The target was bacterial hypoxanthine phosphoribosyltransferase.

Target sequence: MPAPRPGYVLVAEKEIAARVAELGRAITRDYGETNLVLVGVLQGAIPFVADLMRALPIDLTVDFLRASSYGSGTTSSGTVHLAADLSVDIADRHVLIVDDIVDTGHTLAALKRELEARRPRSVRTCVLLDKTGRREIEVTIDYVGFTIPNVFVVGYGLDYDGLYRNLPHVATLEGI

Starting minibinder sequence: DEDEIEREFKEIRAYMEKRLEELFKEAKKNPEAAREFKILLKLFKAFSRFYNKWKEKRRRRRQ

Predicted complex (target, then binder):
Amino acid sequence: MPAPRPGYVLVAEKEIAARVAELGRAITRDYGETNLVLVGVLQGAIPFVADLMRALPIDLTVDFLRASSYGSGTTSSGTVHLAADLSVDIADRHVLIVDDIVDTGHTLAALKRELEARRPRSVRTCVLLDKTGRREIEVTIDYVGFTIPNVFVVGYGLDYDGLYRNLPHVATLEGI
Amino acid sequence: DEDEIEREFKEIRAYMEKRLEELFKEAKKNPEAAREFKILLKLFKAFSRFYNKWKEKRRRRRQ
């Protein structure tokens, strides 16, 4: 069987650049000189964090974590395992979680709870892609890049089997 | 009532999402479905951008 391939472009490169600039202005306005910590979720958010941090003309710290598993089924524990943890102490800091995509909401909610337990001053969330049709729990997303339909996507950090993260845009995946 | 307005936006978006999913499944076999998908996707993106900006403004007023 041939491997799945990228198909239709859902979000073009220029659309992403324009939206990242808008998000950067909104985040700058909201946080100002609060010494913000951006926390990127590896690996999918790498391009988004790279572009977003350069759209923030304020003092900020950038760090990363890596979640390695999701709950399965409808009654998963909701616990997130961190394969790579932060190197920065976030106690009494303003924290913005930056992730590539949210669909069910379980991983994002668990990450938020995990970071909140470290007693930061605040924790908010920023996602590039919101797949609202897949939502299983209520989760607040403070900054949304794009709302997309319930189709599988690759590109701009999002992968299939480790491939296609390097596409400059977000595309559907054919052959699945 | 801003709560009612938000509910209406969510209902419209959910309708578009369902239709987009149906069209995407048909698009491989049906050129008309592929064309309709592209058109509806443009409308969905514009609607979602408007709605997300509306939500942002509402959230700021409630701070």

All structures and effects described here were computed, and none was confirmed by experiment.

## Round 1: F44R + K53Y

On the binder's second helix, Phe44 rested against target Thr147, Ile148 and Pro149, while Lys53 grazed target Glu22. Adding F44R + K53Y was predicted to make binding much weaker. The variant could not be placed reliably on the target, so its contacts were unknown. A charge in place of the well-packed ring was the likelier cause, though neither change was tested alone.

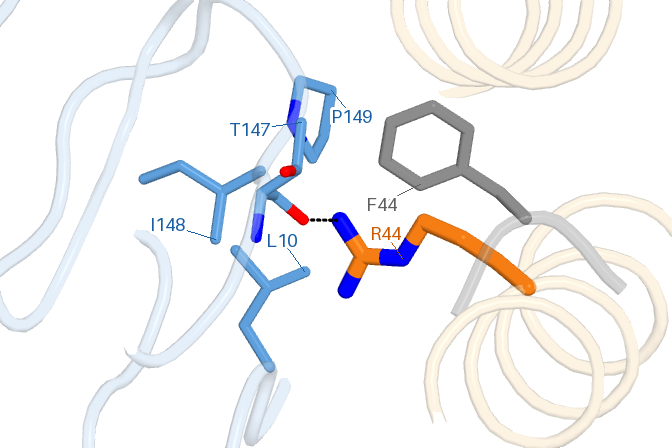
F44R beside target Leu10, Thr147, Ile148 and Pro149, with the old side chain gray, the new one orange and target residues blue. Here and below, any dashes link polar atoms that lie close in one sampled model; some don't hold up in repeat predictions, and the text doesn't count them.

## Round 2: F24I + K45R

Phe24, on the binder's first helix, lay against target Val151 and Thr172. Lys45, on the second, hydrogen-bonded to the target's Leu10 backbone and formed a salt bridge with its Glu15. F24I + K45R left a weaker predicted binder. The pose shifted, with Ile24 meeting target Tyr8 and Thr172, and Arg45 turning to target Phe146 and Thr147. Arginine's new bond to the Thr147 backbone may not have repaid the loss of both lysine partners.

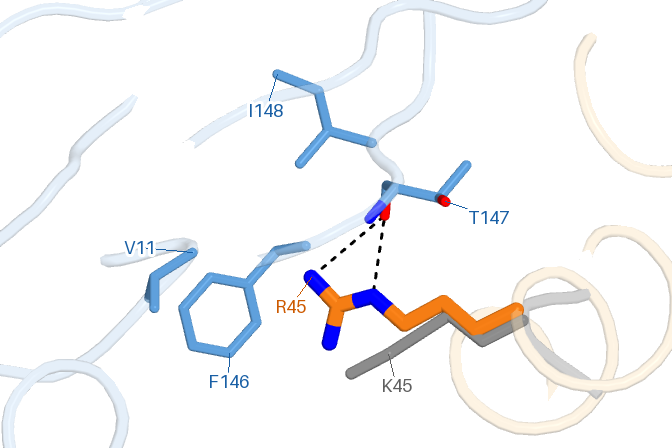
K45R near target Val11, Phe146, Thr147 and Ile148, with the old binder laid onto the new pose.

## Round 3: E21S + F37M

Binder Glu21, on the first helix, brushed target Asn150, and Phe37, on the second, leaned on target Tyr8. The E21S + F37M variant was expected to bind about as well as the working design, still the starting sequence, and was not kept. Ser21 had no lasting contact, while Met37 stayed against Tyr8, suggesting that a flexible hydrophobic chain could stand in for the ring.

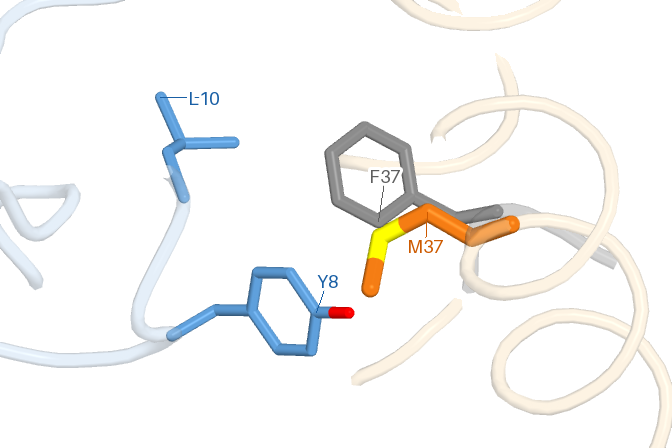
F37M beside target Tyr8 and Leu10.

## Round 4: F37L + K38E

Phe37 and Lys38, neighbors on the binder's second helix, both touched target Tyr8. Set against the working design, F37L + K38E was modelled as a roughly equivalent binder and was set aside. Leu37 lost steady contact and Glu38 only skimmed Tyr8, while binder Ser48 settled against target Thr147. Close packing from these two positions therefore seemed dispensable.

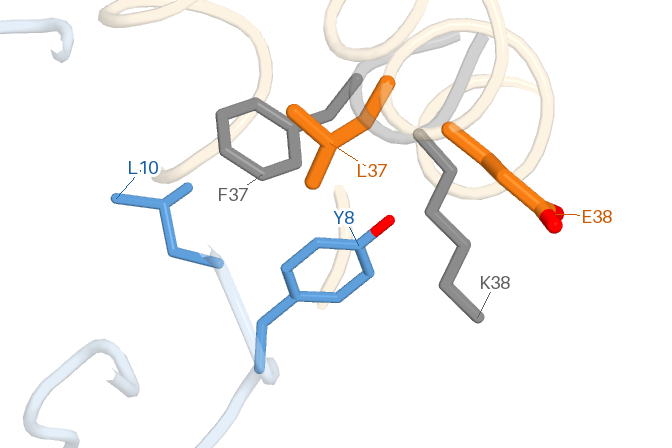
F37L + K38E beside target Tyr8 and Leu10.

## Round 5: L41I + N52S

On the second helix, binder Leu41 sat among target Tyr8, Leu10 and Pro149, and Asn52 hydrogen-bonded to target Thr147. Adding L41I + N52S made no clear difference to predicted binding, and the working design stood. Ile41 kept the same partners, as might be expected of a similarly sized hydrophobic residue. Ser52 lost the bond and just reached target Arg19, so that bond appeared nonessential.

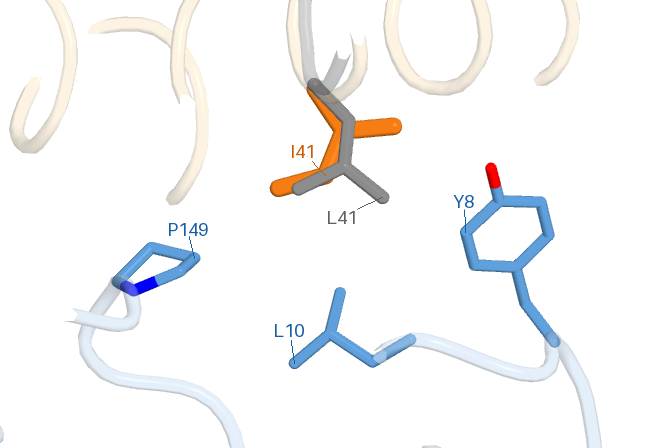
L41I among target Tyr8, Leu10 and Pro149.

## Round 6: F44Q + R60E

Binder Phe44 covered the target's Thr147 to Pro149 loop. Arg60, near the end of the second helix, paired with target Asp30 but also lay near the like-charged target Arg29. F44Q + R60E left the binder weaker in the prediction. Gln44 traded the packing for a hydrogen bond to the Thr147 backbone, and Glu60 lost the salt bridge while scarcely reaching Arg29. Either loss could have outweighed the new bond.

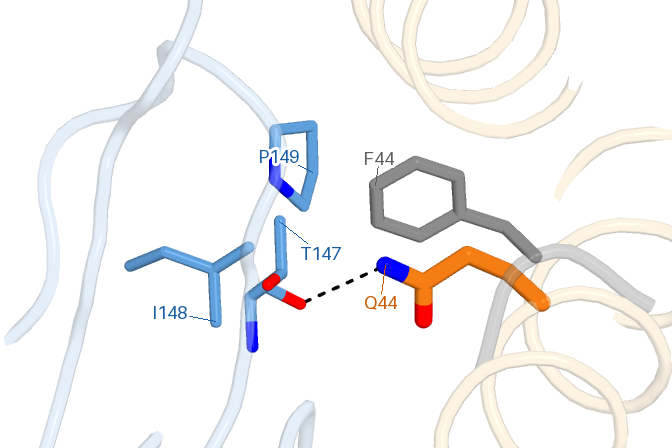
F44Q beside target Thr147, Ile148 and Pro149.

## Round 7: A14D + A34K

Neither Ala14 on the binder's first helix nor Ala34 on its second touched the target consistently. The A14D + A34K variant was predicted to bind more tightly than the working design, and replaced it. The new side chains made no steady contact either. Elsewhere, binder Glu17 gained a hydrogen bond to the target's Gly133 backbone, binder Arg59 moved clear of target Arg124, and some packing was lost. The contacts gave no direct explanation for the gain.

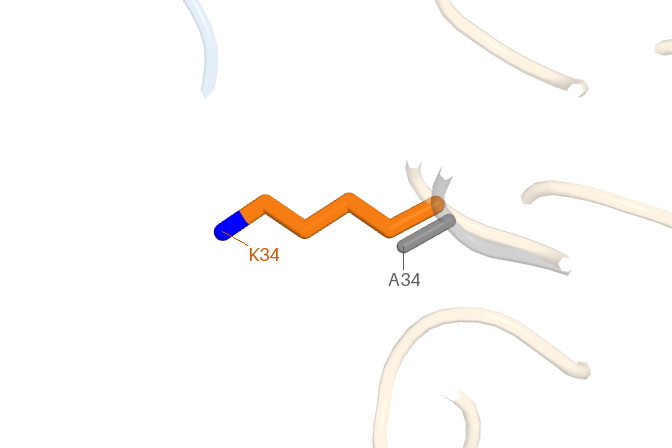
A34K, with no target residue close enough to be drawn.

## Round 8: K45W + R49L

Binder Lys45 held the target's Leu10 backbone and Glu15, and Arg49, a turn further along, formed a salt bridge with target Glu22. Compared with the working design, K45W + R49L was computed to bind about equally and was not adopted. In a shifted pose, Trp45 lay against target Val11, Glu15 and Phe146 and bonded to the Thr147 backbone, while Leu49 grazed target Arg19 and Val144. The broad indole ring may have compensated for the lost charge pairs.

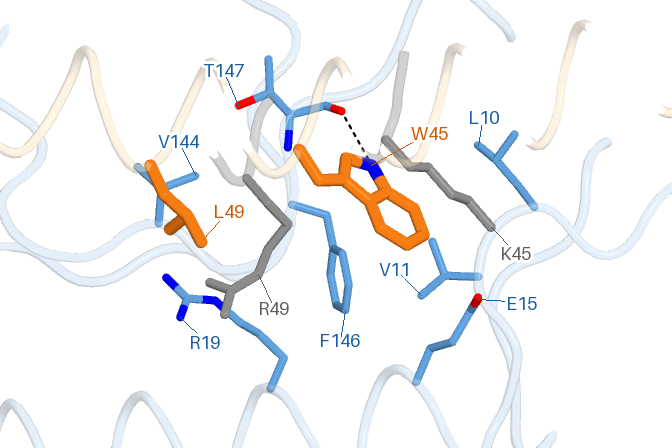
K45W + R49L with target Leu10, Val11, Glu15, Arg19, Val144, Phe146 and Thr147.

## Round 9: E17R + F24I

On the first helix, binder Glu17 hydrogen-bonded to target Thr132 and the Gly133 backbone, and Phe24 covered target Val151 and Thr172. Adding E17R + F24I was expected to leave binding about the same, and the pair was dropped. The pose moved and neither new residue held a contact, so the contacts did not explain the tolerance. The result hinted that K45R had been the costlier change in round 2.

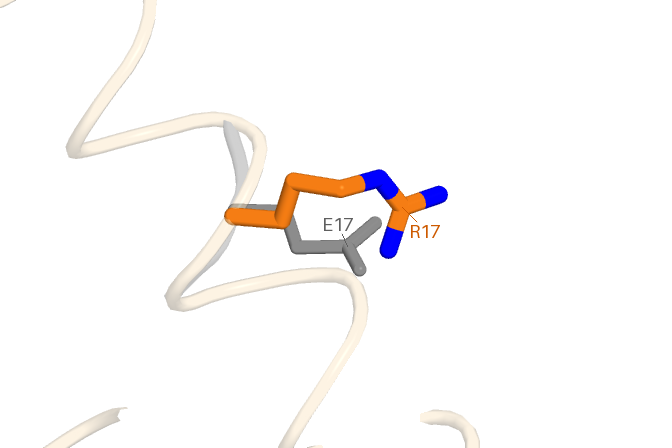
E17R, with the old binder laid onto the new pose and no target residue near enough to draw.

## Round 10: R13Q + K38E

Binder Arg13, on the first helix, rested on target Thr132, and Lys38 rested on target Tyr8. R13Q + K38E produced a stronger predicted binder, which became the working design. Gln13 lightly touched target Thr132 and Thr147, Glu38 stayed on Tyr8, and binder Glu17 and Leu41 both closed onto target Pro149. That closer fit may have helped. K38E had been part of a neutral pair in round 4, but neither change was isolated.

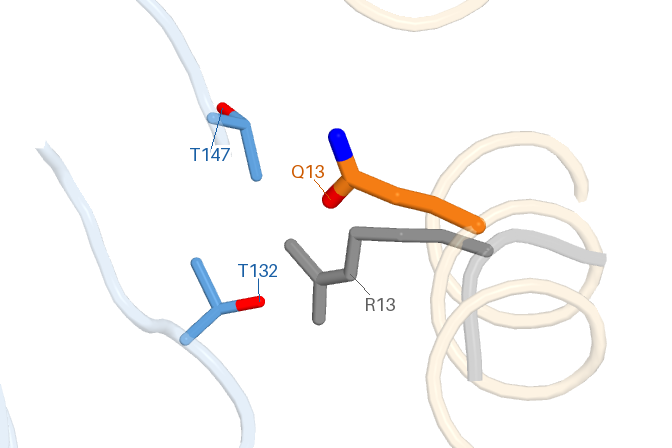
R13Q beside target Thr132 and Thr147.

## Round 11: L20R + R59A

Leu20, on the binder's first helix, lay against target Pro149. Arg59, late in the second, formed a salt bridge with target Asp30, close to target Arg124. The L20R + R59A variant was predicted to bind far less tightly than the working design. Arg20 still reached Pro149 and bonded to the target's Asn150 backbone, but the pose shifted, parting binder Glu21 from Asn150 and binder Phe24 from target Val151. Ala59 had no steady partner. Both the displacement and the lost salt bridge plausibly contributed.

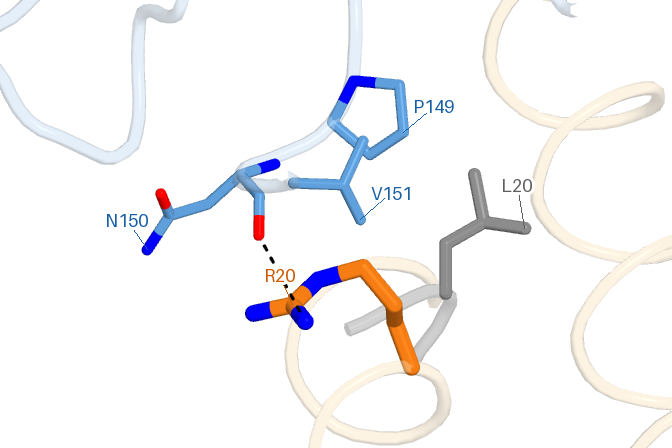
L20R beside target Pro149, Asn150 and Val151.

## Round 12: L20D + E38R

Binder Leu20 sat on target Pro149, and Glu38 on target Tyr8. Set against the working design, L20D + E38R was a much weaker binder by prediction. No trustworthy pose emerged. Taken with round 11, this suggested that a charge of either sign was unwelcome against the nonpolar proline ring, although the charge reversal at binder position 38 could also have mattered.

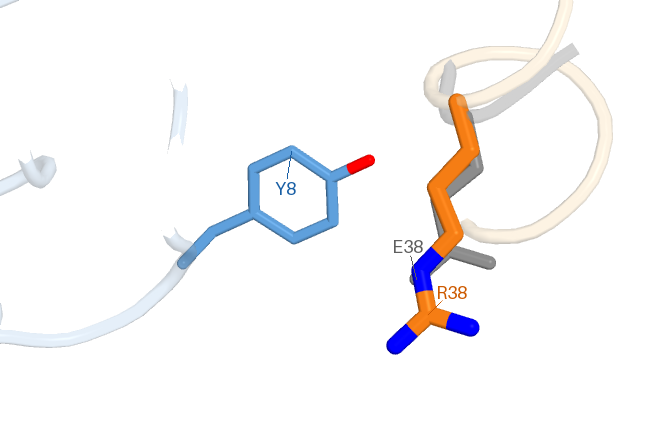
E38R near target Tyr8, with the variant laid onto the earlier design's pose.

## Round 13: Q13L + K45L

Binder Gln13 only brushed target Thr132 and Thr147, whereas Lys45 engaged the target's Leu10 backbone and Glu15. Adding Q13L + K45L was predicted to weaken binding greatly. Leu13 made no lasting contact, and Leu45 merely skimmed target Leu10, Thr147 and Ile148. The likely problem was that leucine supplied neither lysine's polar bonds nor the broad packing of tryptophan in round 8.

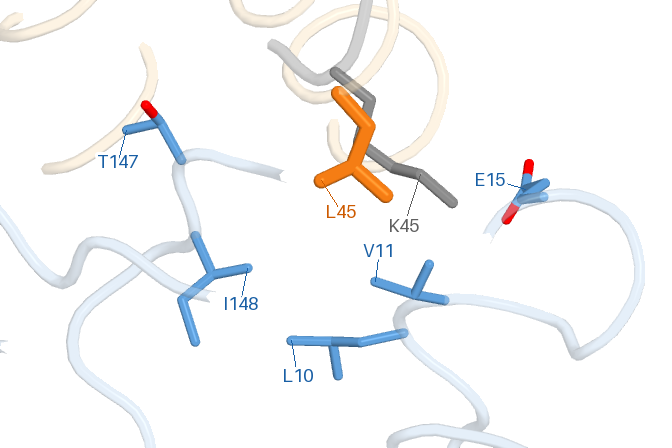
K45L with target Leu10, Val11, Glu15, Thr147 and Ile148.

## Round 14: E17K + F44V

Binder Glu17 bonded to target Thr132 and Gly133 and touched Pro149, while binder Phe44 spanned target Thr147 to Pro149. E17K + F44V left a far weaker binder in the modelling. Lys17 lay against Thr132 and Thr147 without hydrogen bonds, and Val44 hardly reached Thr147. Since a positive residue at position 17 had been tolerated in round 9, suspicion fell more on valine, which is short and poorly suited to helices.

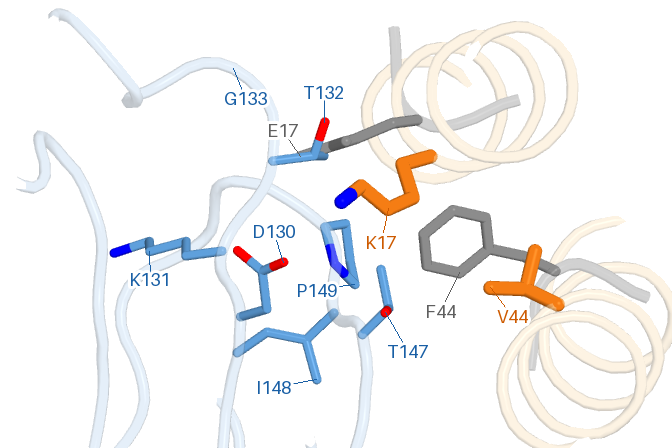
E17K + F44V with target Asp130 to Gly133 and Thr147 to Pro149.

## Round 15: E38D + N52Q

On the second helix, binder Glu38 touched target Tyr8, and Asn52 lay on target Val144 while bonding to Thr147. The E38D + N52Q variant was expected to bind less tightly than the working design. Both residues kept their packing, but the Thr147 bond disappeared and binder Arg49 came close to target Arg19. Losing that bond had been tolerated in round 5, so charge repulsion or aspartate's lower helix preference may have contributed.

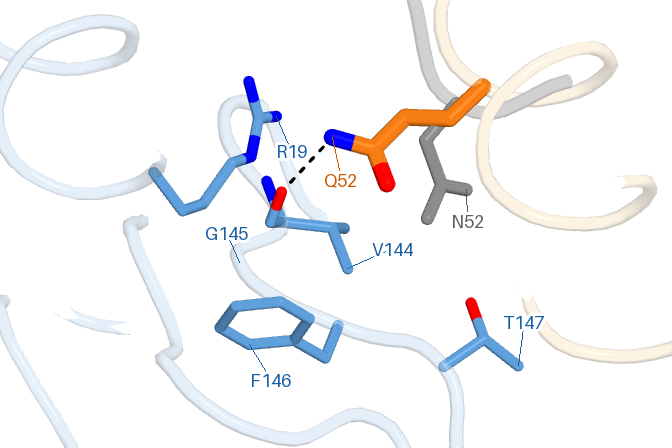
N52Q with target Arg19 and Val144 to Thr147.

## Round 16: F24H + N52E

Binder Phe24 rested on target Val151 and Thr172, and Asn52 on target Val144, with its hydrogen bond to Thr147. Beside the working design, F24H + N52E was computed to be a weaker binder. His24 and Glu52 retained the packing partners, but again the bond was lost and binder Arg49 approached target Arg19. That repulsion, or a more polar ring against Val151, could have accounted for the decline.

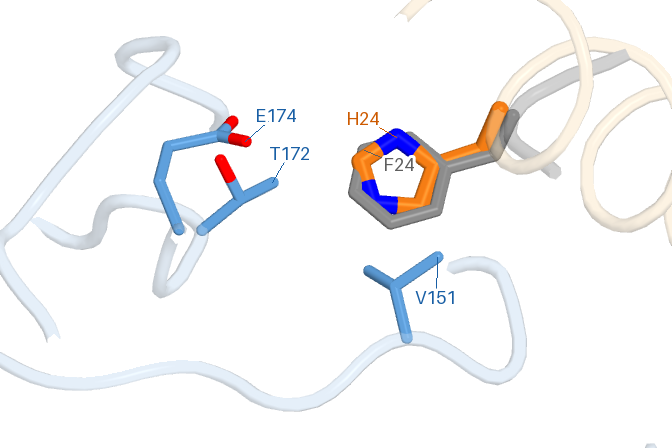
F24H beside target Val151, Thr172 and Glu174.

## Round 17: K28F + R49Y

Lys28, in the loop between the binder's helices, grazed target Ile176, and Arg49 paired with target Glu22. Adding K28F + R49Y left predicted binding about where it was, and the working design was retained. Phe28 found no steady partner. Tyr49 lay against Glu22 and hydrogen-bonded to it, apparently an adequate substitute for the salt bridge.

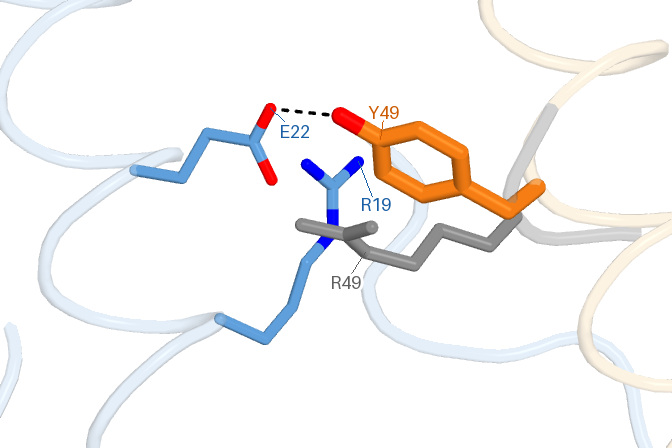
R49Y beside target Arg19 and Glu22.

## Round 18: E17S + F44L

Binder Glu17 contacted target Thr132, Gly133 and Pro149, and binder Phe44 covered target Thr147, Ile148 and Pro149. E17S + F44L gave a stronger predicted binder and was carried forward. Ser17 made only glancing contacts, while Leu44 kept hold of Thr147 and Ile148. Binder Gln13 gained a hydrogen bond to Thr147 as binder Asn52 lost its own, and binder Asp14 gained one to Thr132. The small serine may have let the first helix settle closer, with leucine preserving packing that valine could not.

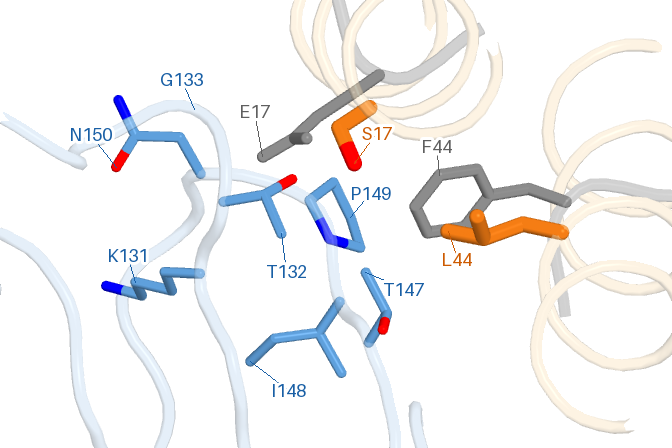
E17S + F44L with target Lys131 to Gly133 and Thr147 to Asn150.

## The resulting design and what the predictions favored

The best design came from round 18. It carried R13Q + A14D + E17S + A34K + K38E + F44L and was predicted to bind far more tightly than the start, with a confidently modelled interface.

Final sequence: DEDEIEREFKEIQDYMSKRLEELFKEAKKNPEAKREFEILLKLLKAFSRFYNKWKEKRRRRRQ

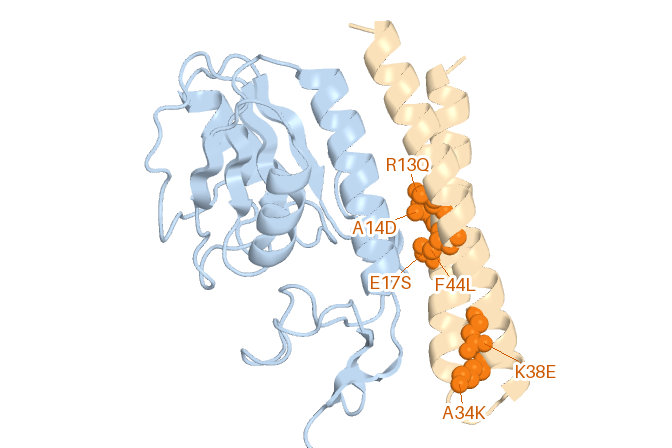
The whole final complex, with the target pale blue, the binder pale orange and side chains that differ from the start as orange spheres.

Every change came paired, so preferences at single positions remained inferences. The predictions favored a hydrophobic center over the target's Thr147 to Val151 loop and neighboring Tyr8 and Leu10. On the binder, that meant leucine at 20, leucine or isoleucine at 41, and leucine or phenylalanine at 44. Phenylalanine was the safest choice at 24, whereas 37 also accepted methionine or leucine.

Around that center, they favored polar partners: binder Gln13 and Asp14 facing target Thr147 and Thr132, with a small serine nearby at 17, and binder Lys45 reaching target Glu15 and the Leu10 backbone. Tryptophan was the only replacement tolerated at 45. Binder Glu38, Asn52, Arg59 and Arg60 were reasonable to retain, although 52 accepted serine, and position 49 did not need its charge.

The predictions disfavored variants with a charge at binder position 20, a charged, polar or short side chain at 44, leucine or arginine at 45, or longer polar residues at 52. New hydrogen bonds did not rescue variants that gave up their hydrophobic residue at 20 or 44.